Fitting a helical minibinder to a helix-turn-helix regulator

This site poses a mixed chemical problem: aromatic and aliphatic side chains lie among charged groups and histidines, so a binder has to cover greasy surface without stranding polar atoms. The target is a helix-turn-helix transcriptional regulator from Parabacteroides, possibly just one domain of it, and the binder is a 94-residue minibinder. All structures and binding effects here are computed, not measured, and may be mistaken.

Target sequence: MALNDLEVSQMMGNASPMYLEAKVTECLSLFMRETEGKEPVNAKIVGFSDRDKIYQARDIICSEYLNPPSLHDLALRVGTNECTLKAGFKEAFRTTVFNYLFDYRMNIAIHYLLDTNKSIGEVAGLVGYEHQAHFCTAFKRKFNVTPSEYRLKA

Starting binder: SYAEFMEETERRVARGRRLVEEAARDATLDEARELVRVLEEVIEKVFDRIMAVIEADDDDDDAQEFLFKAKSALLRLYALRRDAQRIVDEREAQ

Modelled complex:
Amino acid sequence: MALNDLEVSQMMGNASPMYLEAKVTECLSLFMRETEGKEPVNAKIVGFSDRDKIYQARDIICSEYLNPPSLHDLALRVGTNECTLKAGFKEAFRTTVFNYLFDYRMNIAIHYLLDTNKSIGEVAGLVGYEHQAHFCTAFKRKFNVTPSEYRLKA
Amino acid sequence: SYAEFMEETERRVARGRRLVEEAARDATLDEARELVRVLEEVIEKVFDRIMAVIEADDDDDDAQEFLFKAKSALLRLYALRRDAQRIVDEREAQ
């Protein structure tokens, strides 16, 4: 419950004025990850260190979603290689790094669509789309409705 | 193939960079506008390919490497298009 609430709050609070709140949510997520990583000592010695790196990678791409590192740079920053990162990320999150990031951005867009009066163009920019049309295409492919329709029907 | 698409895309990014640099020195308004249009065409092709790969939900290593490389190229193309548009705006103000 608490972790899910923190993730929803983080996704809902990605507006620029809410940067400090996103940082607090990030700290709480790291705390929850540390608690989770206190599982069996054997896993902690080998598997826990690798899982810790995978969760750090998730946190990095989420905190830097507007300008994420490459897979290579992400692996270096968390102290692993691309092969281990991709496999561990898929194991931990049941999806790829890129798709996780894509879904994260789209869920932030939902926050702005439902909780603010920002234009569709403003929302597109806030989730990293240079072109509003590209944002609308990506949003529709994920949710099967346009951002405007989603806002009206929600 | 992903590799062929990325190789052509990187050639277009390099060509676009040279054209923007040249346009900043010497382009007429019409030439700068044409550069913006061409960059927009390349941008659209790269974006459409990215979305097709995402929609296919292909999680093999080649697809995922493609997605990150193509997104990086797309961001560079956006920057080039902004620079070309700045040249257009400067010429229009004269």
């Amino acid at each position: 419950m608490a972790l899910n609430d923190l993730e929803v709050s983080q996704m809902m609070g990605n507006a620029s004025p809410m940067y400090l709140e996103a940082k607090v949510t990030e700290c709480l997520s790291l705390f929850m990850r540390e608690t989770e990583g206190k599982e069996p000592v054997n896993a902690k010695i080998v598997g826990f260190s690798d899982r810790d790196k995978i969760y750090q990678a998730r946190d990095i791409i989420c905190s830097e979603y507007l300008n994420p590192p490459s897979l290579h740079d992400l692996a270096l920053r968390v102290g692993t290689n691309e092969c281990t990162l991709k496999a561990g990320f898929k194991e931990a999150f049941r999806t790829t790094v890129f798709n996780y990031l894509f879904d994260y951005r789209m869920n932030i867009a939902i926050h702005y669509l439902l909780d603010t009066n920002k234009s569709i163009g403003e929302v597109a920019g806030l989730v990293g789309y240079e072109h509003q049309a590209h944002f609308c295409t990506a949003f529709k492919r994920k949710f099967n409705v346009t951002p405007s329709e989603y806002r009206l029907k929600a | 193939s992903y590799a062929e698409f990325m190789e052509e895309t990187e050639r277009r990014v390099a060509r676009g960079r040279r054209l923007v640099e040249e346009a900043a020195r010497d382009a007429t308004l019409d030439e700068a506008r044409e550069l913006v249009r061409v960059l927009e065409e390349v941008i659209e092709k790269v974006f459409d390919r990215i979305m097709a790969v995402i929609e296919a939900d292909d999680d093999d290593d080649d697809a995922q490497e493609f997605l990150f490389k193509a997104k990086s190229a797309l961001l560079r193309l956006y920057a080039l298009r902004r620079d070309a548009q700045r040249i257009v705006d400067e010429r229009e103000a004269q």

The binder meets the target mainly through its second and third helices. Each round makes substitutions in the template, meaning the best binder so far, and is judged against it.

Round 1 changes Lys71 to Asp in helix 3, where the lysine sits near the like charge of target Arg105. Predicted affinity increases greatly, and this becomes the template. Asp71 forms a salt bridge with that arginine and packs against target Phe98. Turning repulsion into attraction is the likely reason.

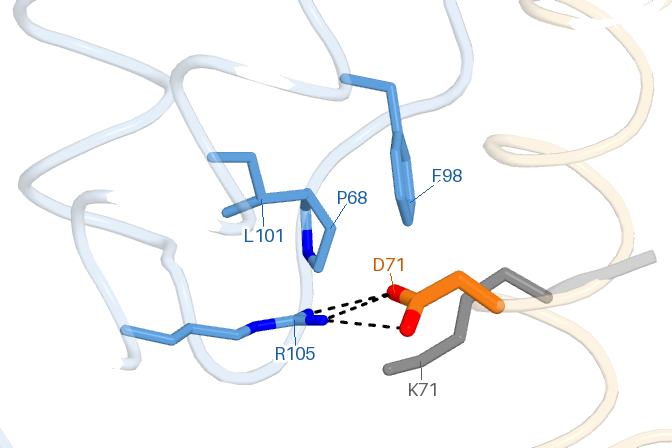
Lys71 to Asp near target Phe98 and Arg105, with the old side chain gray, the new one orange and target residues blue. Throughout, dashed lines are the polar contacts of just the one model drawn; the description keeps to bonds found in a majority of the models.

Round 2 takes Phe47 to Leu in helix 2. The ring rests on target His134 and Thr137. The variant is predicted to bind worse. Leucine reaches only His134, and binder Glu40 and Glu44 lose their hydrogen bonds to the target histidines, suggesting that the ring helps seat this helix.

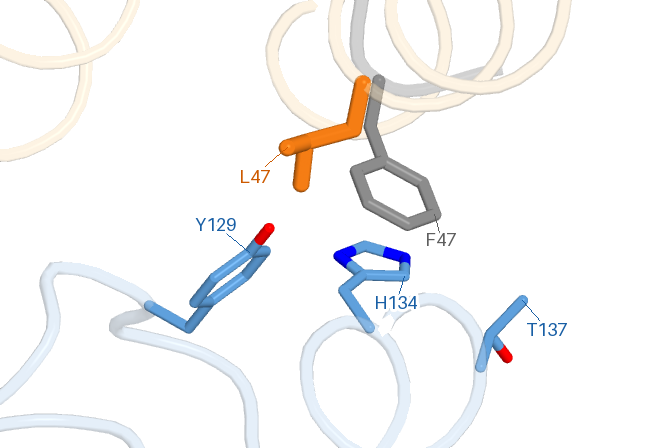
Phe47 to Leu beside target His134 and Thr137.

Round 3 pairs Leu67 to Tyr with Leu75 to Met, both in helix 3. Leu67 lies against target Phe98, while Leu75 grazes target Leu66, Pro68, Arg105 and Gly128. Predicted affinity decreases sharply. Tyrosine still meets Phe98, methionine finds no steady partner, and binder Asp71 slips off Phe98. The larger ring may crowd that area, though either substitution could be responsible.

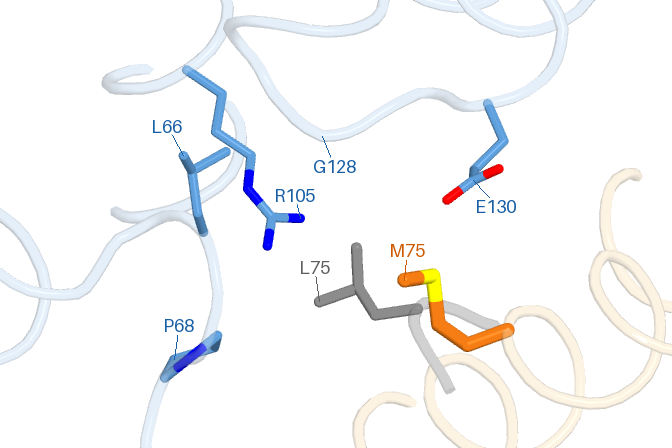
Leu75 to Met near target Leu66, Pro68 and Arg105.

Round 4 combines Leu75 to Phe, at that lightly touching position, with Tyr78 to Lys. Tyr78, further along helix 3, packs on target Glu130 and His131 and hydrogen-bonds to His134. The pair is predicted to impair binding severely. No reliable bound structure emerges, so the loss of the tyrosine ring is only one candidate explanation.

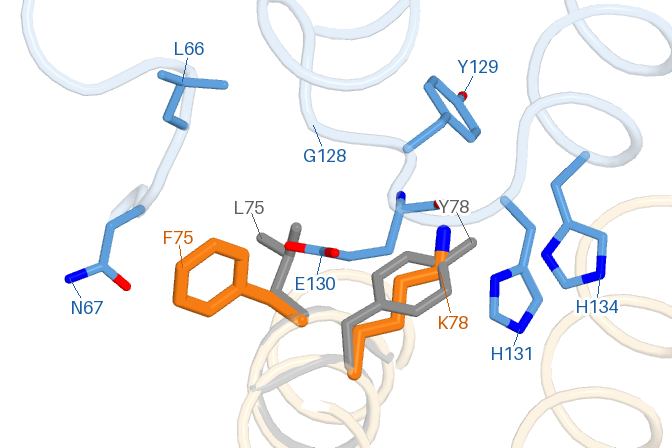
Leu75 to Phe and Tyr78 to Lys, overlaid on the template's pose near target Leu66, Glu130 and His134.

In round 5, Gln64 to Ser accompanies Leu75 to Asn. Gln64, early in helix 3, packs against and hydrogen-bonds to target Thr96. Predicted affinity decreases. Serine keeps the packing without the hydrogen bond, and asparagine only brushes the target. Both that bond and the leucine's nonpolar surface may be missed.

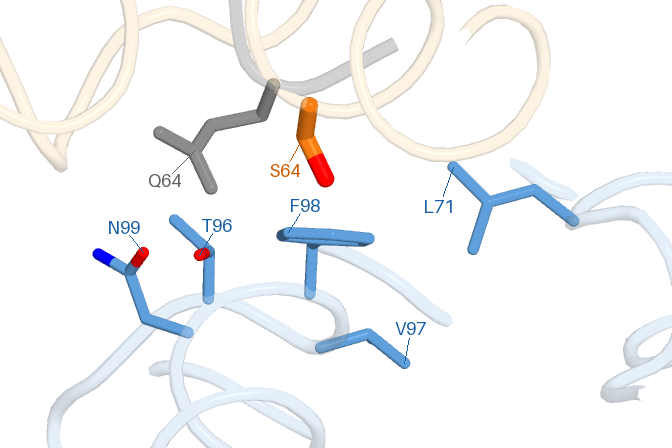
Gln64 to Ser beside target Thr96, Val97 and Phe98.

Round 6 tries Gln64 to Lys and Asp71 to Pro, replacing the partners of target Thr96 and Arg105. This binder is predicted to bind far worse, and it cannot be placed with confidence. Proline removes the acid and tends to disrupt helices, a plausible cause, though the lysine may contribute.

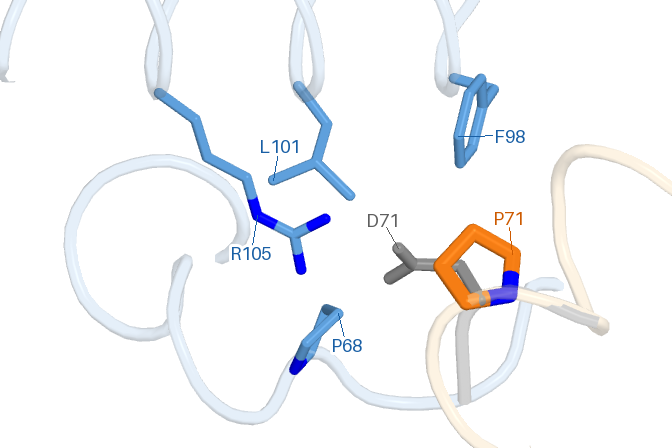
Asp71 to Pro, overlaid on the template's pose near target Phe98 and Arg105.

Round 7 changes Ile43 to His, a helix 2 position that skims target His131 and His134. The substitution is predicted to impair binding. Histidine also makes only glancing contact, while binder Glu40 loses its hydrogen bond to His131 and binder Met51 leaves target Thr137. Helix 2 may shift slightly, for no obvious local reason.

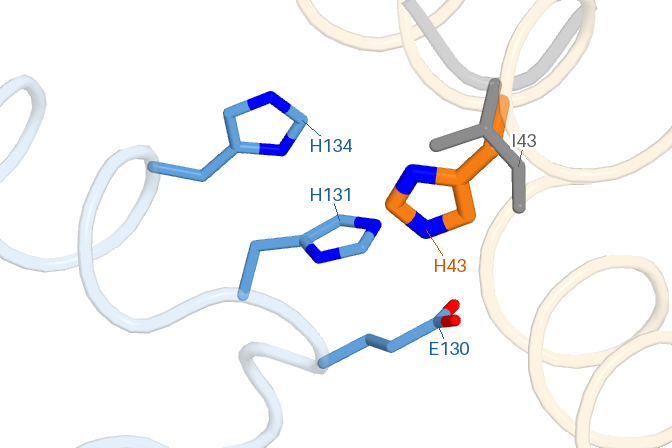
Ile43 to His near target Glu130, His131 and His134.

Round 8 takes Phe47 to Trp, enlarging the ring on target His134 and Thr137. Predicted affinity decreases. Tryptophan keeps both and adds target Tyr129, but binder Met51 loses target Ala138 and Arg141, and binder Ile54 loses target Phe102. Extra bulk probably props the helix away. With leucine also falling short, phenylalanine looks like the best size.

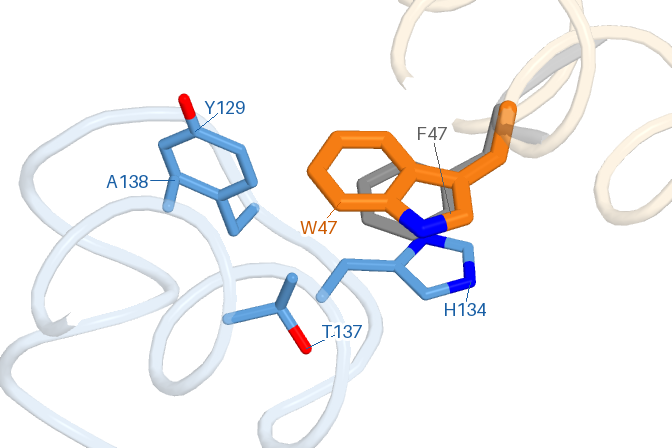
Phe47 to Trp among target Tyr129, His134 and Thr137.

Round 9 makes Phe68 to Ala and Tyr78 to Trp. Phe68, in helix 3, sits against target Ile61, Ser70, Leu71, Val97 and Phe98, and Tyr78 lies by the target histidines. A large decrease in affinity is predicted, with no dependable model of the complex. Alanine would leave a hydrophobic hollow unfilled and tryptophan lacks the tyrosine hydroxyl, but their effects cannot be separated.

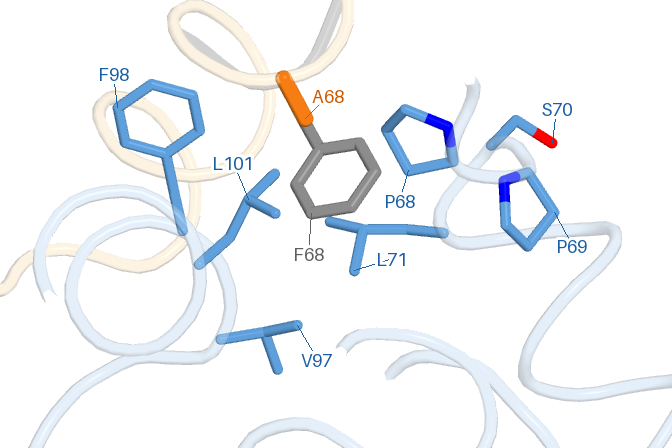
Phe68 to Ala, overlaid on the template's pose near target Leu71, Val97 and Phe98.

Round 10 reverses a charge in helix 2 with Glu40 to Lys. The glutamate hydrogen-bonds to target His131. Predicted affinity is essentially unchanged, and the template keeps Glu40. Lysine makes no lasting contact, so this peripheral bond seems to be worth little.

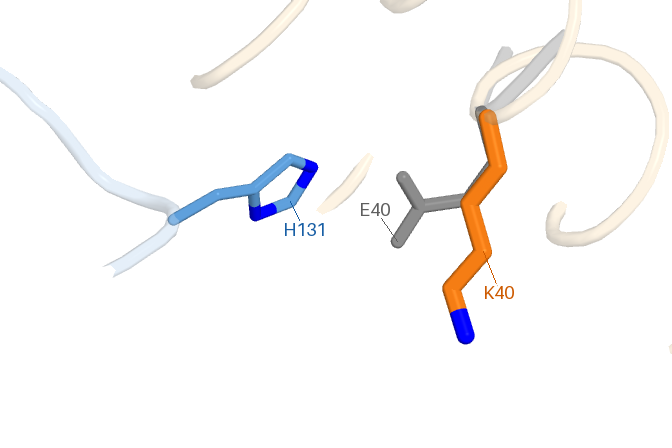
Glu40 to Lys near target His131.

Round 11 joins Asp60 to Ser with Gln64 to Asp. Asp60, in the loop before helix 3, has no steady target partner, and Gln64 bonds to target Thr96. The pair is predicted to improve binding, and both enter the template. Ser60 just brushes target Lys90. Asp64 still packs on Thr96 and now hydrogen-bonds to the backbone of target Val97 and Phe98, while binder Asp57 gains a salt bridge with target Arg141. Those backbone groups begin a helix, where exposed amides suit a short carboxylate. That is a likely source of the gain, although neither substitution is tested alone.

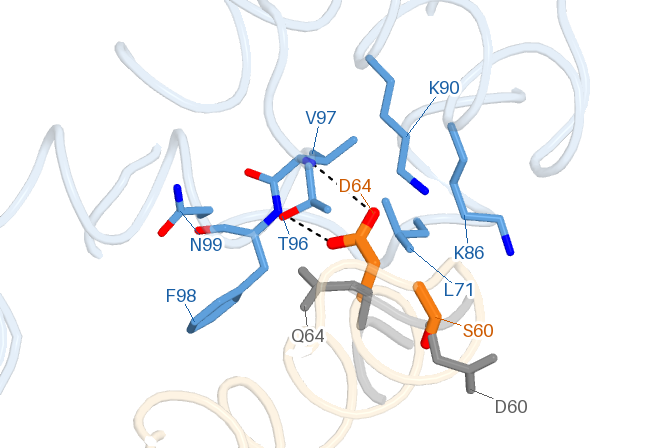
Gln64 to Asp and Asp60 to Ser near target Lys90, Thr96, Val97 and Phe98.

Round 12 makes Leu67 to Phe and Arg82 to Gln in helix 3. The leucine touches target Phe98, and the arginine forms a salt bridge with target Glu130. The result is predicted to bind much worse. Phe67 keeps its contact, but Gln82 offers Glu130 only a hydrogen bond, and salt bridges to target Arg141 and Lys86 disappear. The missing charge, the added bulk or both could explain it.

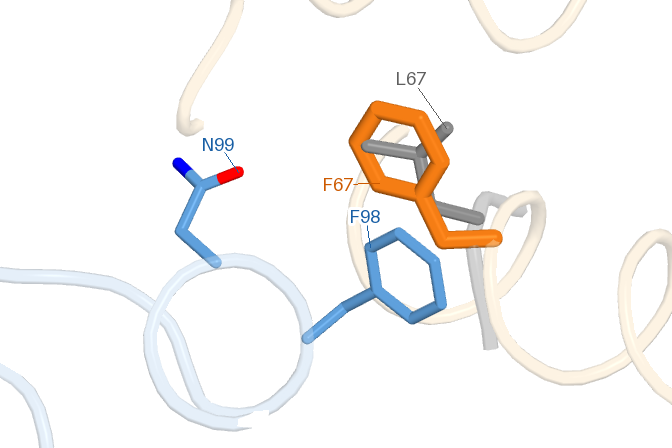
Leu67 to Phe beside target Phe98 and Asn99.

Round 13 brings Asp61 to Gln and Asp71 to Gly. Asp61, at the start of helix 3, packs on target Lys86 and pairs with Lys90, while Asp71 pairs with target Arg105. Predicted affinity decreases steeply, and no convincing complex is found. Both charge pairings are removed, and glycine may also loosen the helix.

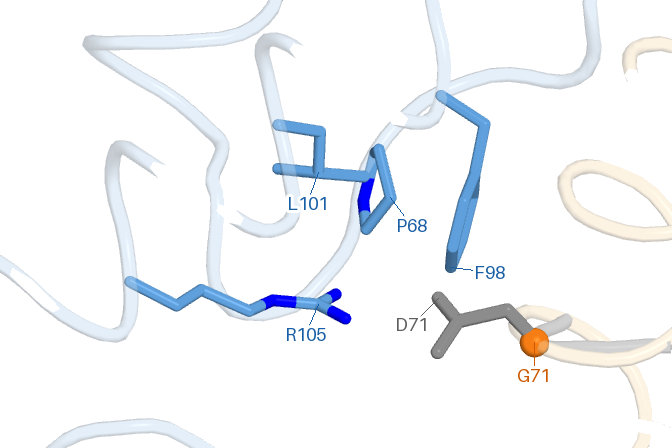
Asp71 to Gly, overlaid on the template's pose near target Phe98 and Arg105.

Round 14 changes Ser60 to Val and Tyr78 to Arg. The serine grazes target Lys90, and the tyrosine now covers target Tyr129, Glu130, His131 and His134. This is predicted to impair binding. Valine has no steady contact. Arginine keeps the His134 hydrogen bond and adds one to the backbone of target Gly128, but packs only on Glu130. Polar bonds may not make up for the ring's broad coverage, though the loop change could also matter.

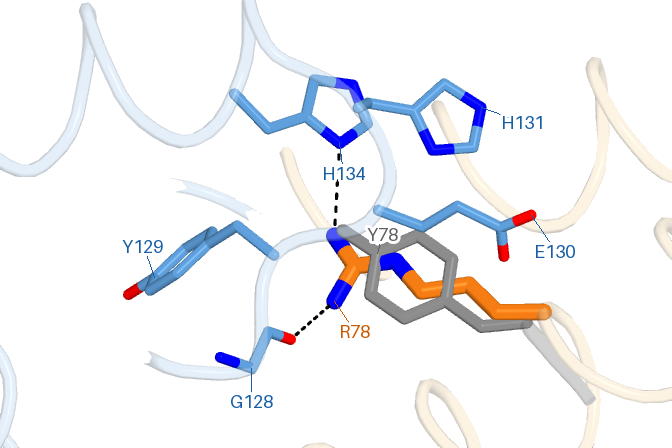
Tyr78 to Arg near target Gly128, Glu130 and His134.

Round 15 couples Ala56 to Asp with Asp71 to Phe. Ala56 ends helix 2 without a steady target contact, whereas Asp71 engages target Phe98 and Arg105. Predicted affinity decreases greatly. Asp56 stays out of contact, and Phe71 packs on target Phe98, Arg105 and Tyr129. The lost salt bridge is the likelier cause, with added packing apparently no replacement for it.

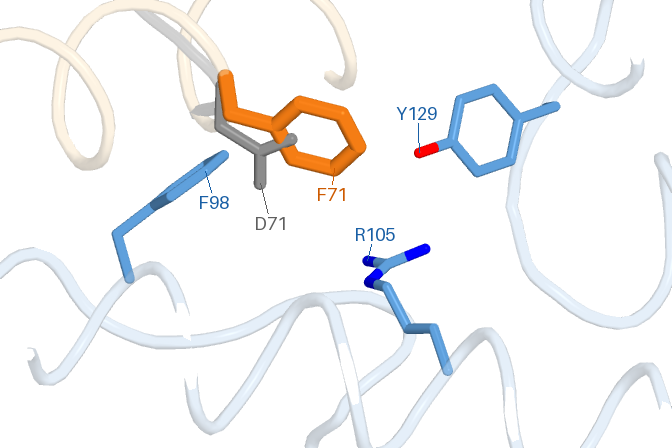
Asp71 to Phe near target Phe98, Arg105 and Tyr129, with the earlier binder overlaid on the new pose.

Round 16 introduces Asp64 to Trp and Asp71 to Trp, replacing the acids that hold the target's backbone amides and Arg105. The variant is predicted to bind far worse. Trp64 spreads over target Lys86, Lys90, Thr96 and Val97, and Trp71 over Phe98, Arg105 and Tyr129. The rings presumably cover polar groups without satisfying them.

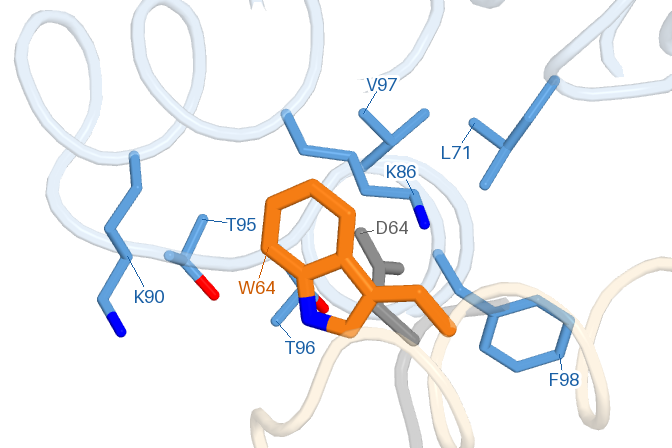
Asp64 to Trp among target Lys86, Lys90, Thr96 and Val97.

Round 17 makes Ile43 to Leu and Phe68 to Met. Ile43 skims target His131 and His134, and Phe68 now packs on target Leu71, Val97, Phe98 and Leu101. Predicted affinity increases, and both substitutions are kept. Each new residue has the same partners as the old one, and binder Ile54 gains packing on Phe98. Flexible methionine may fit the hollow more comfortably, but the contacts do not clearly explain the gain or assign it to either change.

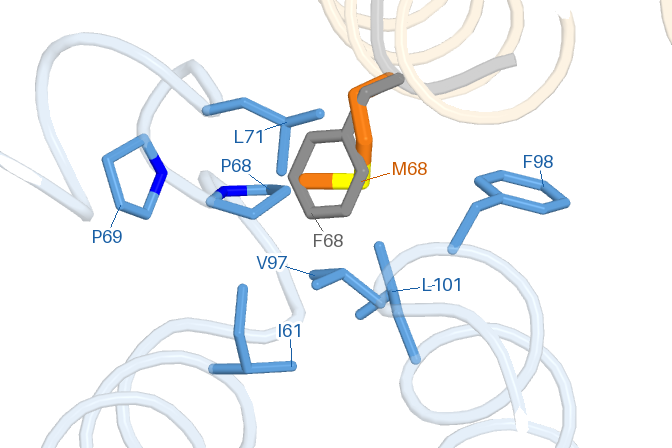
Phe68 to Met among target Leu71, Val97, Phe98 and Leu101.

The best design overall carries Ile43 to Leu, Asp60 to Ser, Gln64 to Asp, Phe68 to Met and Lys71 to Asp. It is predicted to bind far better than the starting binder, with a confidently modelled interface.

Final binder: SYAEFMEETERRVARGRRLVEEAARDATLDEARELVRVLEEVLEKVFDRIMAVIEADDDSDDADEFLMKADSALLRLYALRRDAQRIVDEREAQ

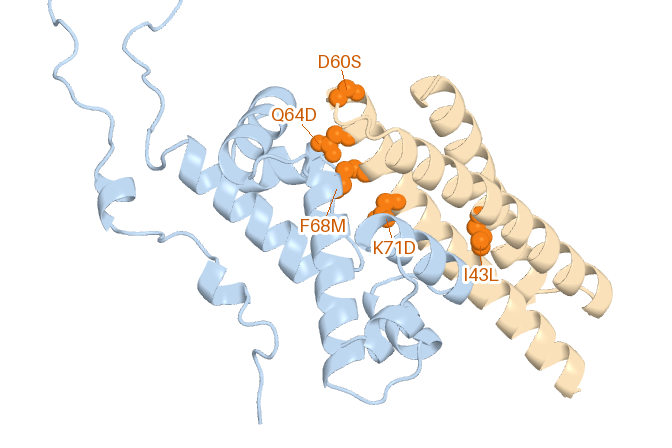
The final complex, with the target pale blue, the binder pale orange and side chains that differ from the start as orange spheres.

For this target, the predictions favor a hydrophobic center with well-placed charges around it. The clearest preference is for aspartate at binder position 71, facing target Arg105. Aspartate also suits position 64, against the backbone of target Val97 and Phe98. Binder Asp57 and Asp61 complement target Arg141 and Lys90, and binder Arg82 complements target Glu130, though their individual worth is untested.

For packing, the predictions favor binder Met68 and Leu67 around target Phe98, Phe47 on target His134 and Thr137, and Tyr78 across the target's Tyr129 to His134 stretch. Binder Met51 and Ile54, never varied, cover the surface around target Arg141 and Phe102. Position 40 tolerates a charge reversal. The predictions argue against lysine at 71, histidine at 43, and leucine or tryptophan at 47. On the weaker evidence of paired substitutions, they also discourage aromatic rings at 64, 67 or 71, proline or glycine at 71, alanine at 68, and replacing Leu75 or Tyr78.